Designing an antibody Fv against a Bacteroides T9SS type A sorting domain-containing protein

The site on this Bacteroides protein posed a problem of mixed chemistry. Its strands and loops set acidic and basic side chains close together, with a few hydrophobic ones among them. A binder had to bury nonpolar surface without stranding a charge or crowding like charges together. All structures and binding effects described here came from computation, and none was measured.

The target sequence, possibly one domain of the protein, was: MYLSPNPTKGYCCIEGTDSEKIRDVKIFNLSGKIEREFFSNKFDISNMEKGIYLVQVSTENTRCSLKLVKE

The starting heavy and light chains were: VH: QVQLVESGPALVKPTQTLTLTCSFSGFSLSTDDMDVSWIRQPPGKALEWLALIEEDDDKSYSSSLKTRLTISKDTSKSQVVLTMTNMDPVDTATYYCARAISRRRRPVIIIQLWGRGTLVTVSS VL: QPVLTQPPSASGTPGQRVTISCSGSSSNFGDLVVSWYQQVPGTAPKLLIYGTNTRASGVPDRFSGSKSATSASLAISGLQSEDEADYYCAAAEDSGTLVLVFGGGTKLTVL

The two are predicted to dock like this:
């Protein structure tokens, strides 16, 4: 499971889910505060500040944390 | 381009059953992850959620109206149908069908894309 | 089933920041996913905000959301005359069946 593009200017897609349905996608800043929440494998963070974020992806069977660079 | 269009009678007499059809294009219930919801709005009043049918044919209804409502889908016609029994003048409203996102382990219903609505008047 | 309470009206002048509150009667309100809808008179509603502060496609940055354990807020900065509309919050709950509840709506007047 990985994010593409990364770095992103805003648009991002979650790849490698083995066709599992996305339950939720939570975007955390480095202090652990939730910034956004999505319910799809595709999302757009164009309106977020530049920086490093932690993306928590939950599927039916998996929970994964991925680093996302917003530039 | 995704579109939802409501169709059905503009006028219904008290005690009759209302049947509304939601026709959609630009997506498919059998090939897209797609939930459909019905919402109504009496003139000058607040939005009231009625029902949801999920891609997997799971169904949910307003607690106060569940005995009067039935939602179903026909994927071959790209249609969702709502029936509401025993109509009363207080049921006069604009009825909307809508594309929704729903999740159950964390309860979510988000009404993502609304149809234009159809006014149904219940009058003797 | 949750009850979502909104003020019936709000007002502001162009350029101001206004907020519209949505408070829940449920003890688990902090866990709910709140969404916000705009309805211009005579039109269908449209989605503005969901998932805490996620804007729907095409919604200007001047619309934002926030949420606490007991309430949610929609904020509109740089208020414009076209923002005059009705605003609804909504949240889902599952207490044996999945349901969606709307707030009573807030009529925003731009003076």
């Amino acid at each position: 499971m990985y994010l593409s593009p990364n770095p992103t200017k805003g648009y991002c897609c979650i790849e490698g889910t083995d066709s599992e349905k996305i339950r939720d996608v939570k975007i955390f800043n480095l202090s652990g505060k939730i910034e956004r929440e999505f319910f799809s494998n595709k999302f757009d963070i164009s309106n977020m500040e530049k920086g490093i974020y932690l993306v928590q992806v939950s599927t039916e069977n998996t929970r994964c944390s991925l680093k996302l660079v917003k530039e | 381009q995704v579109q939802l269009v409501e169709s059905g009678p503009a006028l219904v007499k008290p005690t009759q059953t209302l049947t509304l059809t939601c026709s959609f294009s630009g997506f498919s219930l059998s090939t897209d992850d797609m939930d459909v919801s019905w919402i109504r709005q009496p003139p000058g009043k607040a939005l009231e959620w009625l029902a949801l049918i999920e891609e997997d044919d799971d169904k949910s209804y307003s607690s106060s109206l569940k005995t009067r409502l039935t939602i179903s889908k026909d994927t071959s016609k790209s249609q969702v149908v709502l029936t509401m029994t025993n109509m009363d003048p207080v049921d006069t409203a604009t009825y909307y069908c809508a594309r929704a996102i729903s999740r159950r382990r964390r309860p979510v219903i988000i009404i993502q894309l609304w149809g234009r609505g159809t006014l149904v008047t219940v009058s003797s | 089933q949750p009850v979502l309470t909104q003020p019936p009206s709000a007002s502001g002048t162009p350029g101001q920041r206004v907020t519209i509150s949505c408070s829940g009667s449920s003890s688990n309100f902090g866990d709910l996913v709140v969404s916000w809808y705009q309805q211009v008179p005579g039109t269908a509603p449209k989605l503005l905000i969901y998932g805490t502060n996620t804007r729907a496609s095409g919604v200007p940055d001047r619309f934002s959301g926030s949420k606490s354990a007991t309430s949610a807020s929609l904020a509109i900065s740089g208020l414009q005359s076209e923002d005059e509309a009705d605003y609804y919050c909504a949240a889902a709950e599952d207490s044996g069946t999945l349901v969606l509840v709307f707030g009573g709506g807030t009529k925003l007047t731009v003076l």

Residues are numbered sequentially along each chain, not by an antibody scheme. Binder residues are marked heavy or light, and all others belong to the target. Each variant was made from the best design so far, called the reference, and compared with it. The first reference was the starting design, which could not be placed on the target with confidence.

(1) The first change was heavy I to V at position 110, in CDR-H3, where the isoleucine had no contacts that could be assigned. Grafting it onto the reference loosened the predicted grip on the target. The variant also lacked a reliable pose, so no contact explained the cost of removing one carbon. The isoleucine stayed.

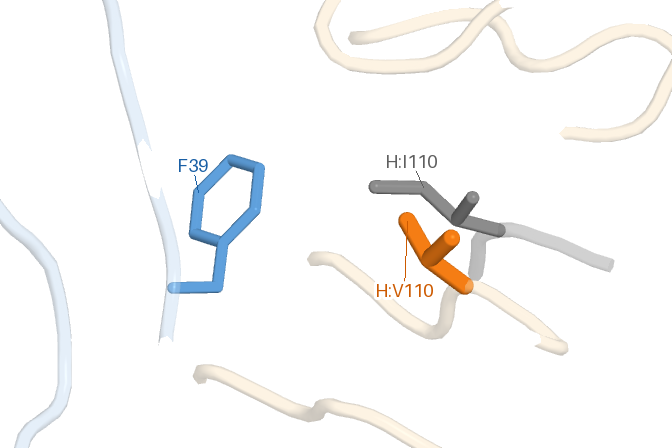
Heavy I to V at position 110 near F39, with the old side chain gray, the new one orange and target residues blue. These views use one predicted model apiece and draw its polar contacts as dashes; some don't hold up in repeat predictions, and the text doesn't count them.

(2) Heavy R to D at position 105 reversed a charge in CDR-H3, again with no known contacts for the old residue. The computed verdict was improved binding. A credible pose emerged, in which heavy D105 lay against R23 and made a backbone hydrogen bond to it. An acid probably suited this basic neighbor better than another arginine had. This variant became the reference.

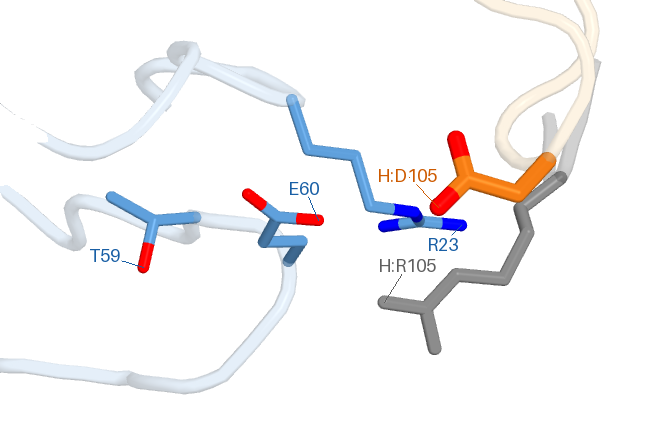
Heavy R to D at position 105, with target R23, T59 and E60.

(3) Heavy I to K at position 101 replaced a CDR-H3 residue that only grazed F39. Predicted binding deteriorated sharply, and the pose became uncertain. So small a contact hardly explained the loss, although a charge may have been poorly tolerated where isoleucine helped support the loop. The change was discarded.

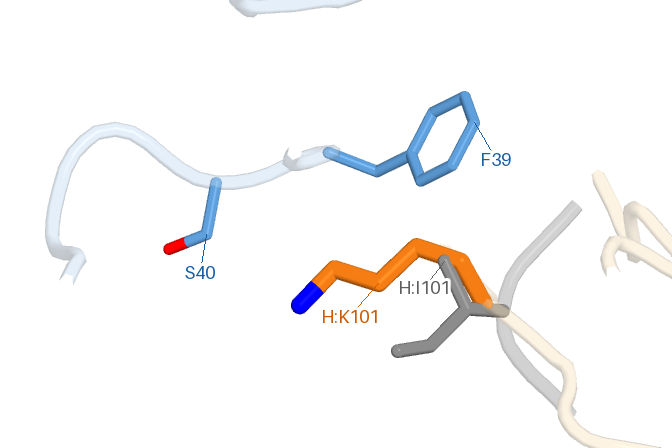
Heavy I to K at position 101, with target F39 and S40.

(4) Heavy D to R at position 33 altered a CDR-H1 residue with no persistent target contact. The change was computed to be roughly neutral for binding. The arginine formed a salt bridge with E20, and light T52 settled against I34. However, heavy D105 came near the like charge of E60, and heavy R103 left K21, losing both packing and a repulsion. Gains and losses apparently canceled, and the reference kept its aspartate.

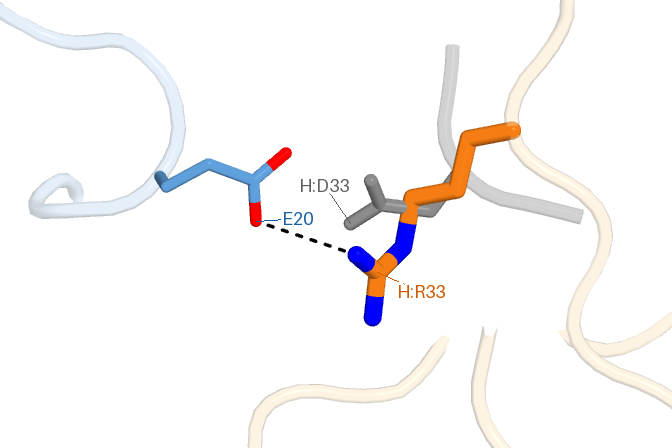
Heavy D to R at position 33 beside target E20, with the old binder laid onto the new pose.

(5) Light G to R at position 51 changed a CDR-L2 glycine whose backbone was hydrogen-bonded to the backbone of E37. With arginine in place, modelled binding fell steeply, and no dependable pose remained. Pairing with the acidic E37 might have seemed attractive, but backbones this close probably left no room for a long side chain. Glycine was retained.

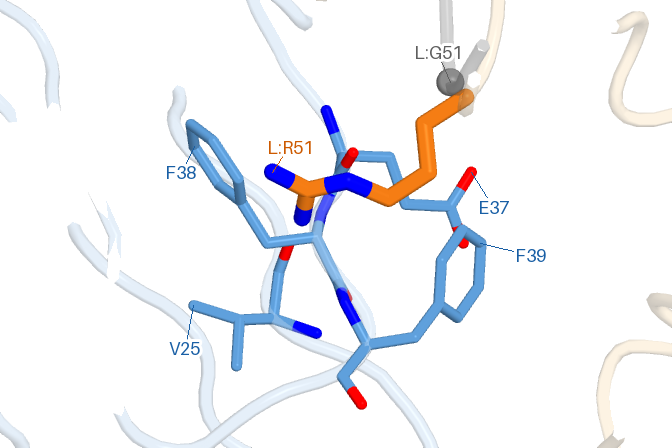
Light G to R at position 51, laid onto the earlier design's pose, with target V25, E37, F38 and F39.

(6) Light T to I at position 52 changed the next residue of CDR-L2, which brushed E35. This substitution greatly tightened the predicted grip. The isoleucine packed against both I34 and E35, while light T54 lost a hydrogen bond to the E37 backbone. A larger, nonpolar side chain likely covered I34 and the carbon portion of E35 well enough to outweigh that loss. The variant became the reference.

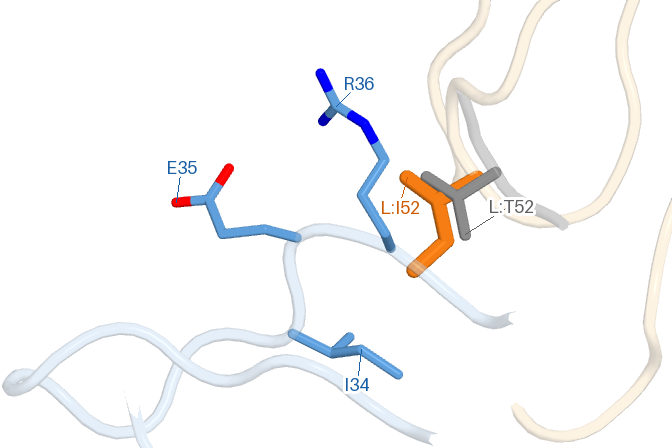
Light T to I at position 52, with target I34, E35 and R36.

(7) Light Y to H at position 50 replaced a framework tyrosine that rested on F39. The predicted verdict was reduced binding. Histidine kept no steady contact with the target, and a salt bridge gained between heavy D105 and R23 did not compensate. The smaller, more polar ring seemed a poorer partner for F39, and tyrosine stayed.

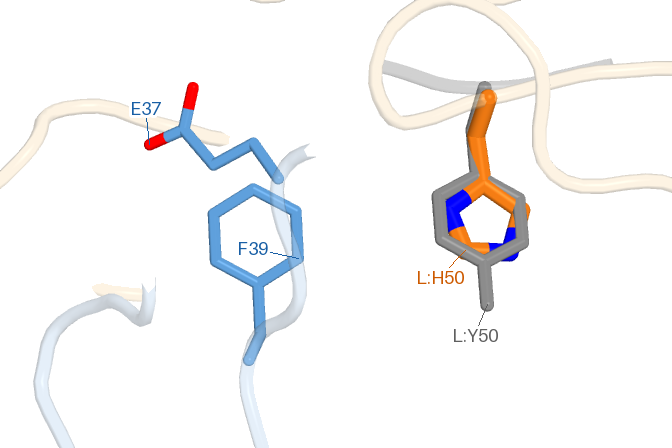
Light Y to H at position 50, with target E37 and F39.

(8) Two changes came together: light T to V at position 54 and light V to T at position 99. The threonine, in CDR-L2, lightly touched R36, E37 and F38, while the valine, in CDR-L3, had no lasting contact. Relative to the reference, computed binding improved. Light V54 packed on R36 and F38, light T99 stayed clear of the target, and heavy R103 gained a hydrogen bond to the R23 backbone. Exchanging a hydroxyl for a methyl beside F38 was a plausible cause, but neither change was tested alone. Both entered the reference.

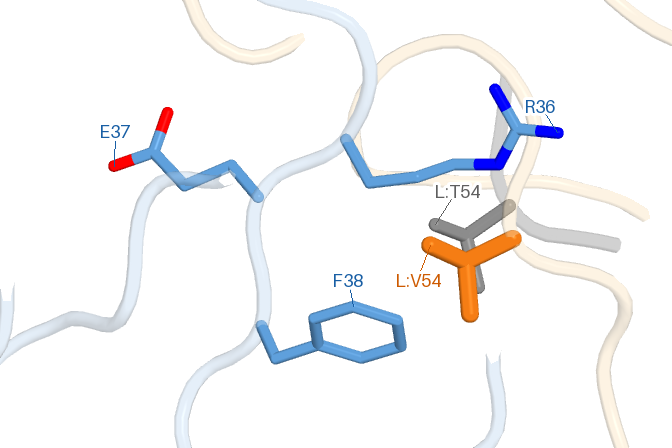
Light T to V at position 54, with target R36, E37 and F38.

(9) Heavy R to I at position 103 replaced a CDR-H3 arginine that lay near the like charge of K21. It also hydrogen-bonded to the backbones of I22, R23 and F39, and packed on R23 and F39. The change was predicted to be highly detrimental. Isoleucine kept the packing but none of the hydrogen bonds, and the pose shifted. A salt bridge between heavy D33 and K21 disappeared, as did the packing of heavy D105 on R23 and light I52 on E35. The arginine's hydrogen bonds probably mattered more than the nearby repulsion, and it was kept.

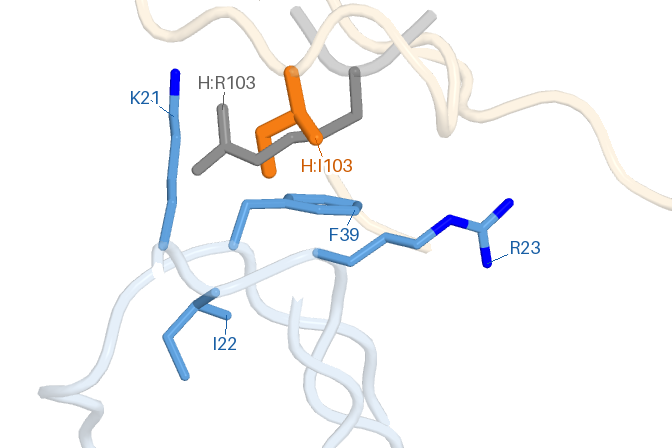
Heavy R to I at position 103, with target K21, I22, R23 and F39.

(10) Light G to Q at position 51 returned to the glycine paired with the E37 backbone. With glutamine in place, predicted binding dropped heavily, and the variant could not be placed reliably. A neutral side chain had now fared like a charged one, which pointed to bulk or backbone geometry as the constraint. The reference stood.

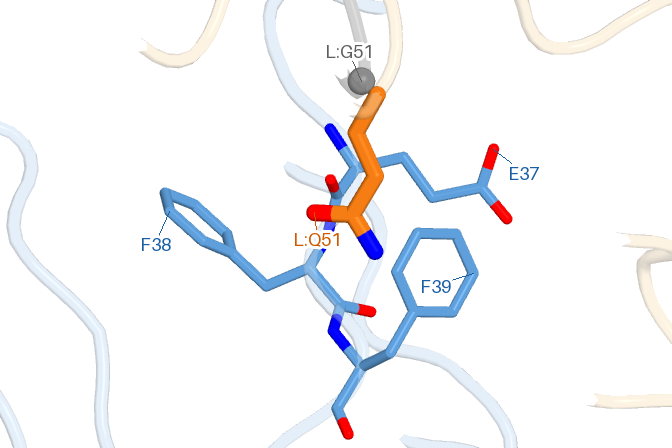
Light G to Q at position 51, laid onto the earlier design's pose, with target E37, F38 and F39.

(11) Heavy V to L at position 108 was combined with light R to N at position 55. The CDR-H3 valine packed on F39, and the CDR-L2 arginine just reached N47. The pair substantially loosened the modelled grip. Leucine still met F39, but asparagine made no steady contact. Light I52 gained packing on R36 and E37, whereas heavy R103 lost it on F39 and heavy D105 on R23. Heavy R106 also moved away from the like charge of K26. The longer leucine may have displaced its loop neighbors, though the two effects could not be separated. Neither change was kept.

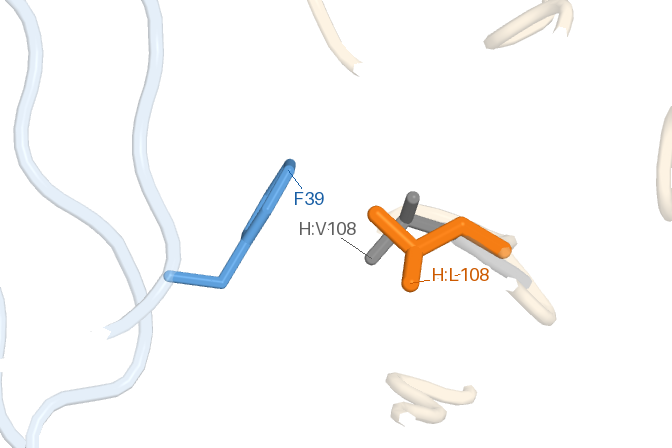
Heavy V to L at position 108, with target F39.

(12) Light Y to F at position 50 removed only the hydroxyl from the ring lying against F39. The computed verdict was greatly reduced binding, with no trustworthy pose. The contacts did not explain this, since the tyrosine had shown no hydrogen bond to the target. Together with the histidine variant, it suggested that an aromatic ring alone was not enough. Tyrosine remained.

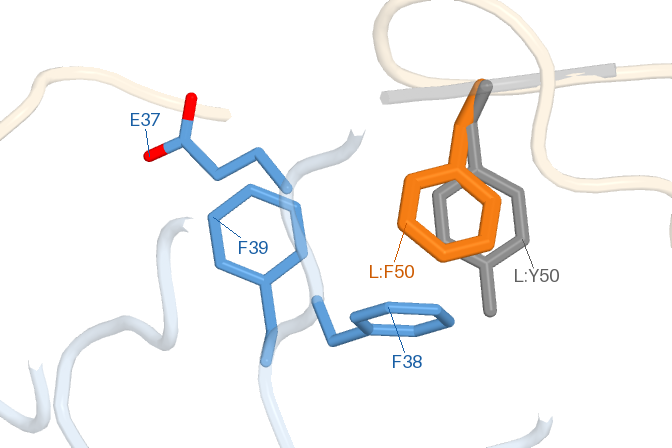
Light Y to F at position 50, laid onto the earlier design's pose, with target E37, F38 and F39.

(13) Light V to I at position 33 enlarged a CDR-L1 residue that packed on F39. Predicted binding deteriorated. Isoleucine reached E37 as well as F39, but heavy D105 lost its packing on R23, and heavy R103 approached that residue's like charge. The added carbon may have nudged an already close fit out of alignment. Valine was retained.

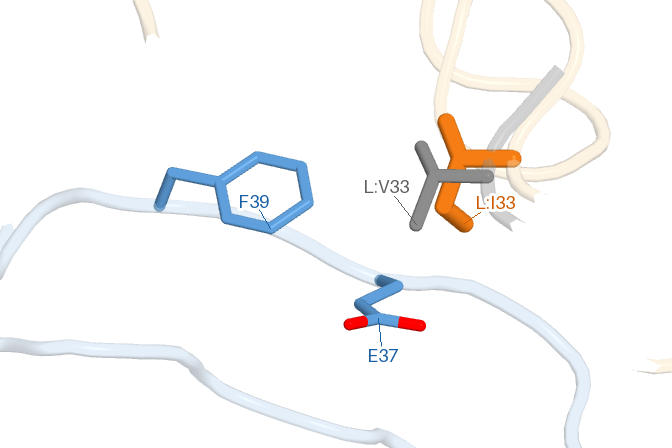
Light V to I at position 33, with target E37 and F39.

(14) Heavy A to V at position 100 accompanied heavy D to L at position 105, both in CDR-H3. The alanine had no regular contact, while the aspartate packed on R23 and formed a salt bridge with it. The pair was predicted to be detrimental. Valine made no steady contact, and leucine packed on R23 and E60 without the charge pairing. Heavy R106 gained a salt bridge with D24 but lay against the like-charged R23. Heavy R103 moved away from K21 and lost its bond to the R23 backbone, and the bridge from heavy D33 to K21 broke. Losing the acid was a reasonable explanation, though the valine could have contributed. Both changes were dropped.

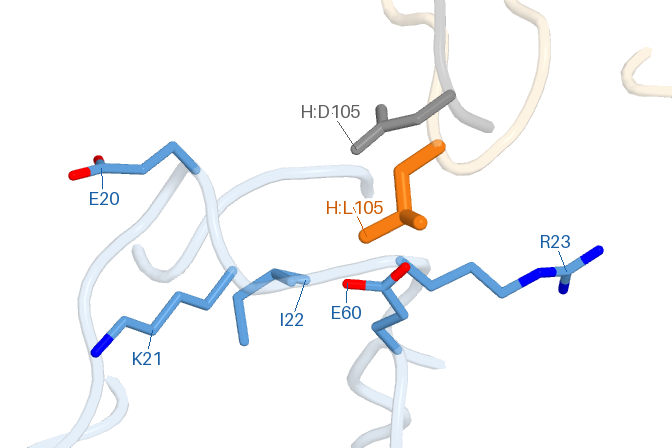
Heavy D to L at position 105, with the old binder laid onto the new pose and target E20, K21, I22, R23 and E60.

(15) Heavy R to Q at position 103 put a neutral amide in place of the arginine that bonded to the I22, R23 and F39 backbones. With this change, modelled binding fell sharply. Glutamine kept only the hydrogen bond and packing with R23. Heavy R106 gained a salt bridge with D24, but heavy D33 lost its bridge to K21 and light N53 its hydrogen bond to N47. Like isoleucine, glutamine apparently could not match arginine's reach and multiple hydrogen-bond donors. The reference was unchanged.

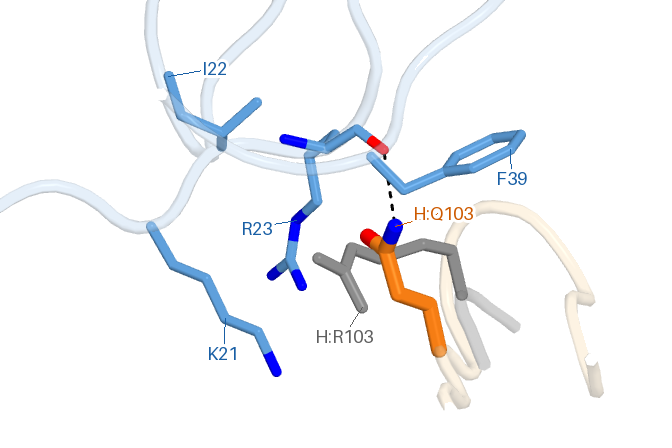
Heavy R to Q at position 103, with target K21, I22, R23 and F39.

The best design overall was variant 8, which had a confidently modelled interface and was predicted to bind far better than the start. It carried heavy R to D at position 105, light T to I at 52, light T to V at 54 and light V to T at 99.

Its sequences were: VH: QVQLVESGPALVKPTQTLTLTCSFSGFSLSTDDMDVSWIRQPPGKALEWLALIEEDDDKSYSSSLKTRLTISKDTSKSQVVLTMTNMDPVDTATYYCARAISRRDRPVIIIQLWGRGTLVTVSS VL: QPVLTQPPSASGTPGQRVTISCSGSSSNFGDLVVSWYQQVPGTAPKLLIYGINVRASGVPDRFSGSKSATSASLAISGLQSEDEADYYCAAAEDSGTLTLVFGGGTKLTVL

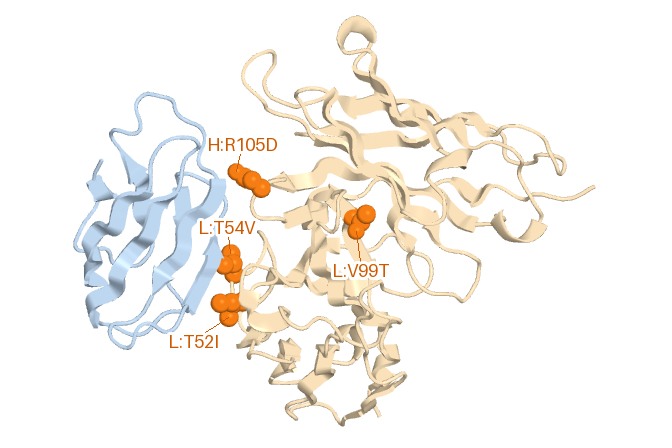
The whole final complex, with the target pale blue, the binder pale orange and side chains that differ from the start as orange spheres.

The predictions favored a close fit around F39, supplied by heavy V108 and I110 and light V33 and Y50, with tyrosine specifically preferred at light 50. Along the neighboring strand, they favored glycine at light 51 for backbone pairing with E37 and nonpolar isoleucine at light 52 against I34 and E35. Light N53 added hydrogen bonds to R36 and N47, and light V54, adopted as one of a pair of changes, covered R36 and F38.

Among the charged residues, the predictions favored arginine at heavy 103 to bond with the target backbone, and aspartate at heavy 105 beside R23. Salt bridges from heavy D33 to K21 and heavy R106 to E37 completed the modelled interface. The changes to avoid were long side chains at light 51, extra bulk at light 33, lysine at heavy 101 and, on evidence from the unposed start, valine at heavy 110. Relieving the like-charge contact at heavy 103 was also disfavored when it cost that residue's hydrogen bonds.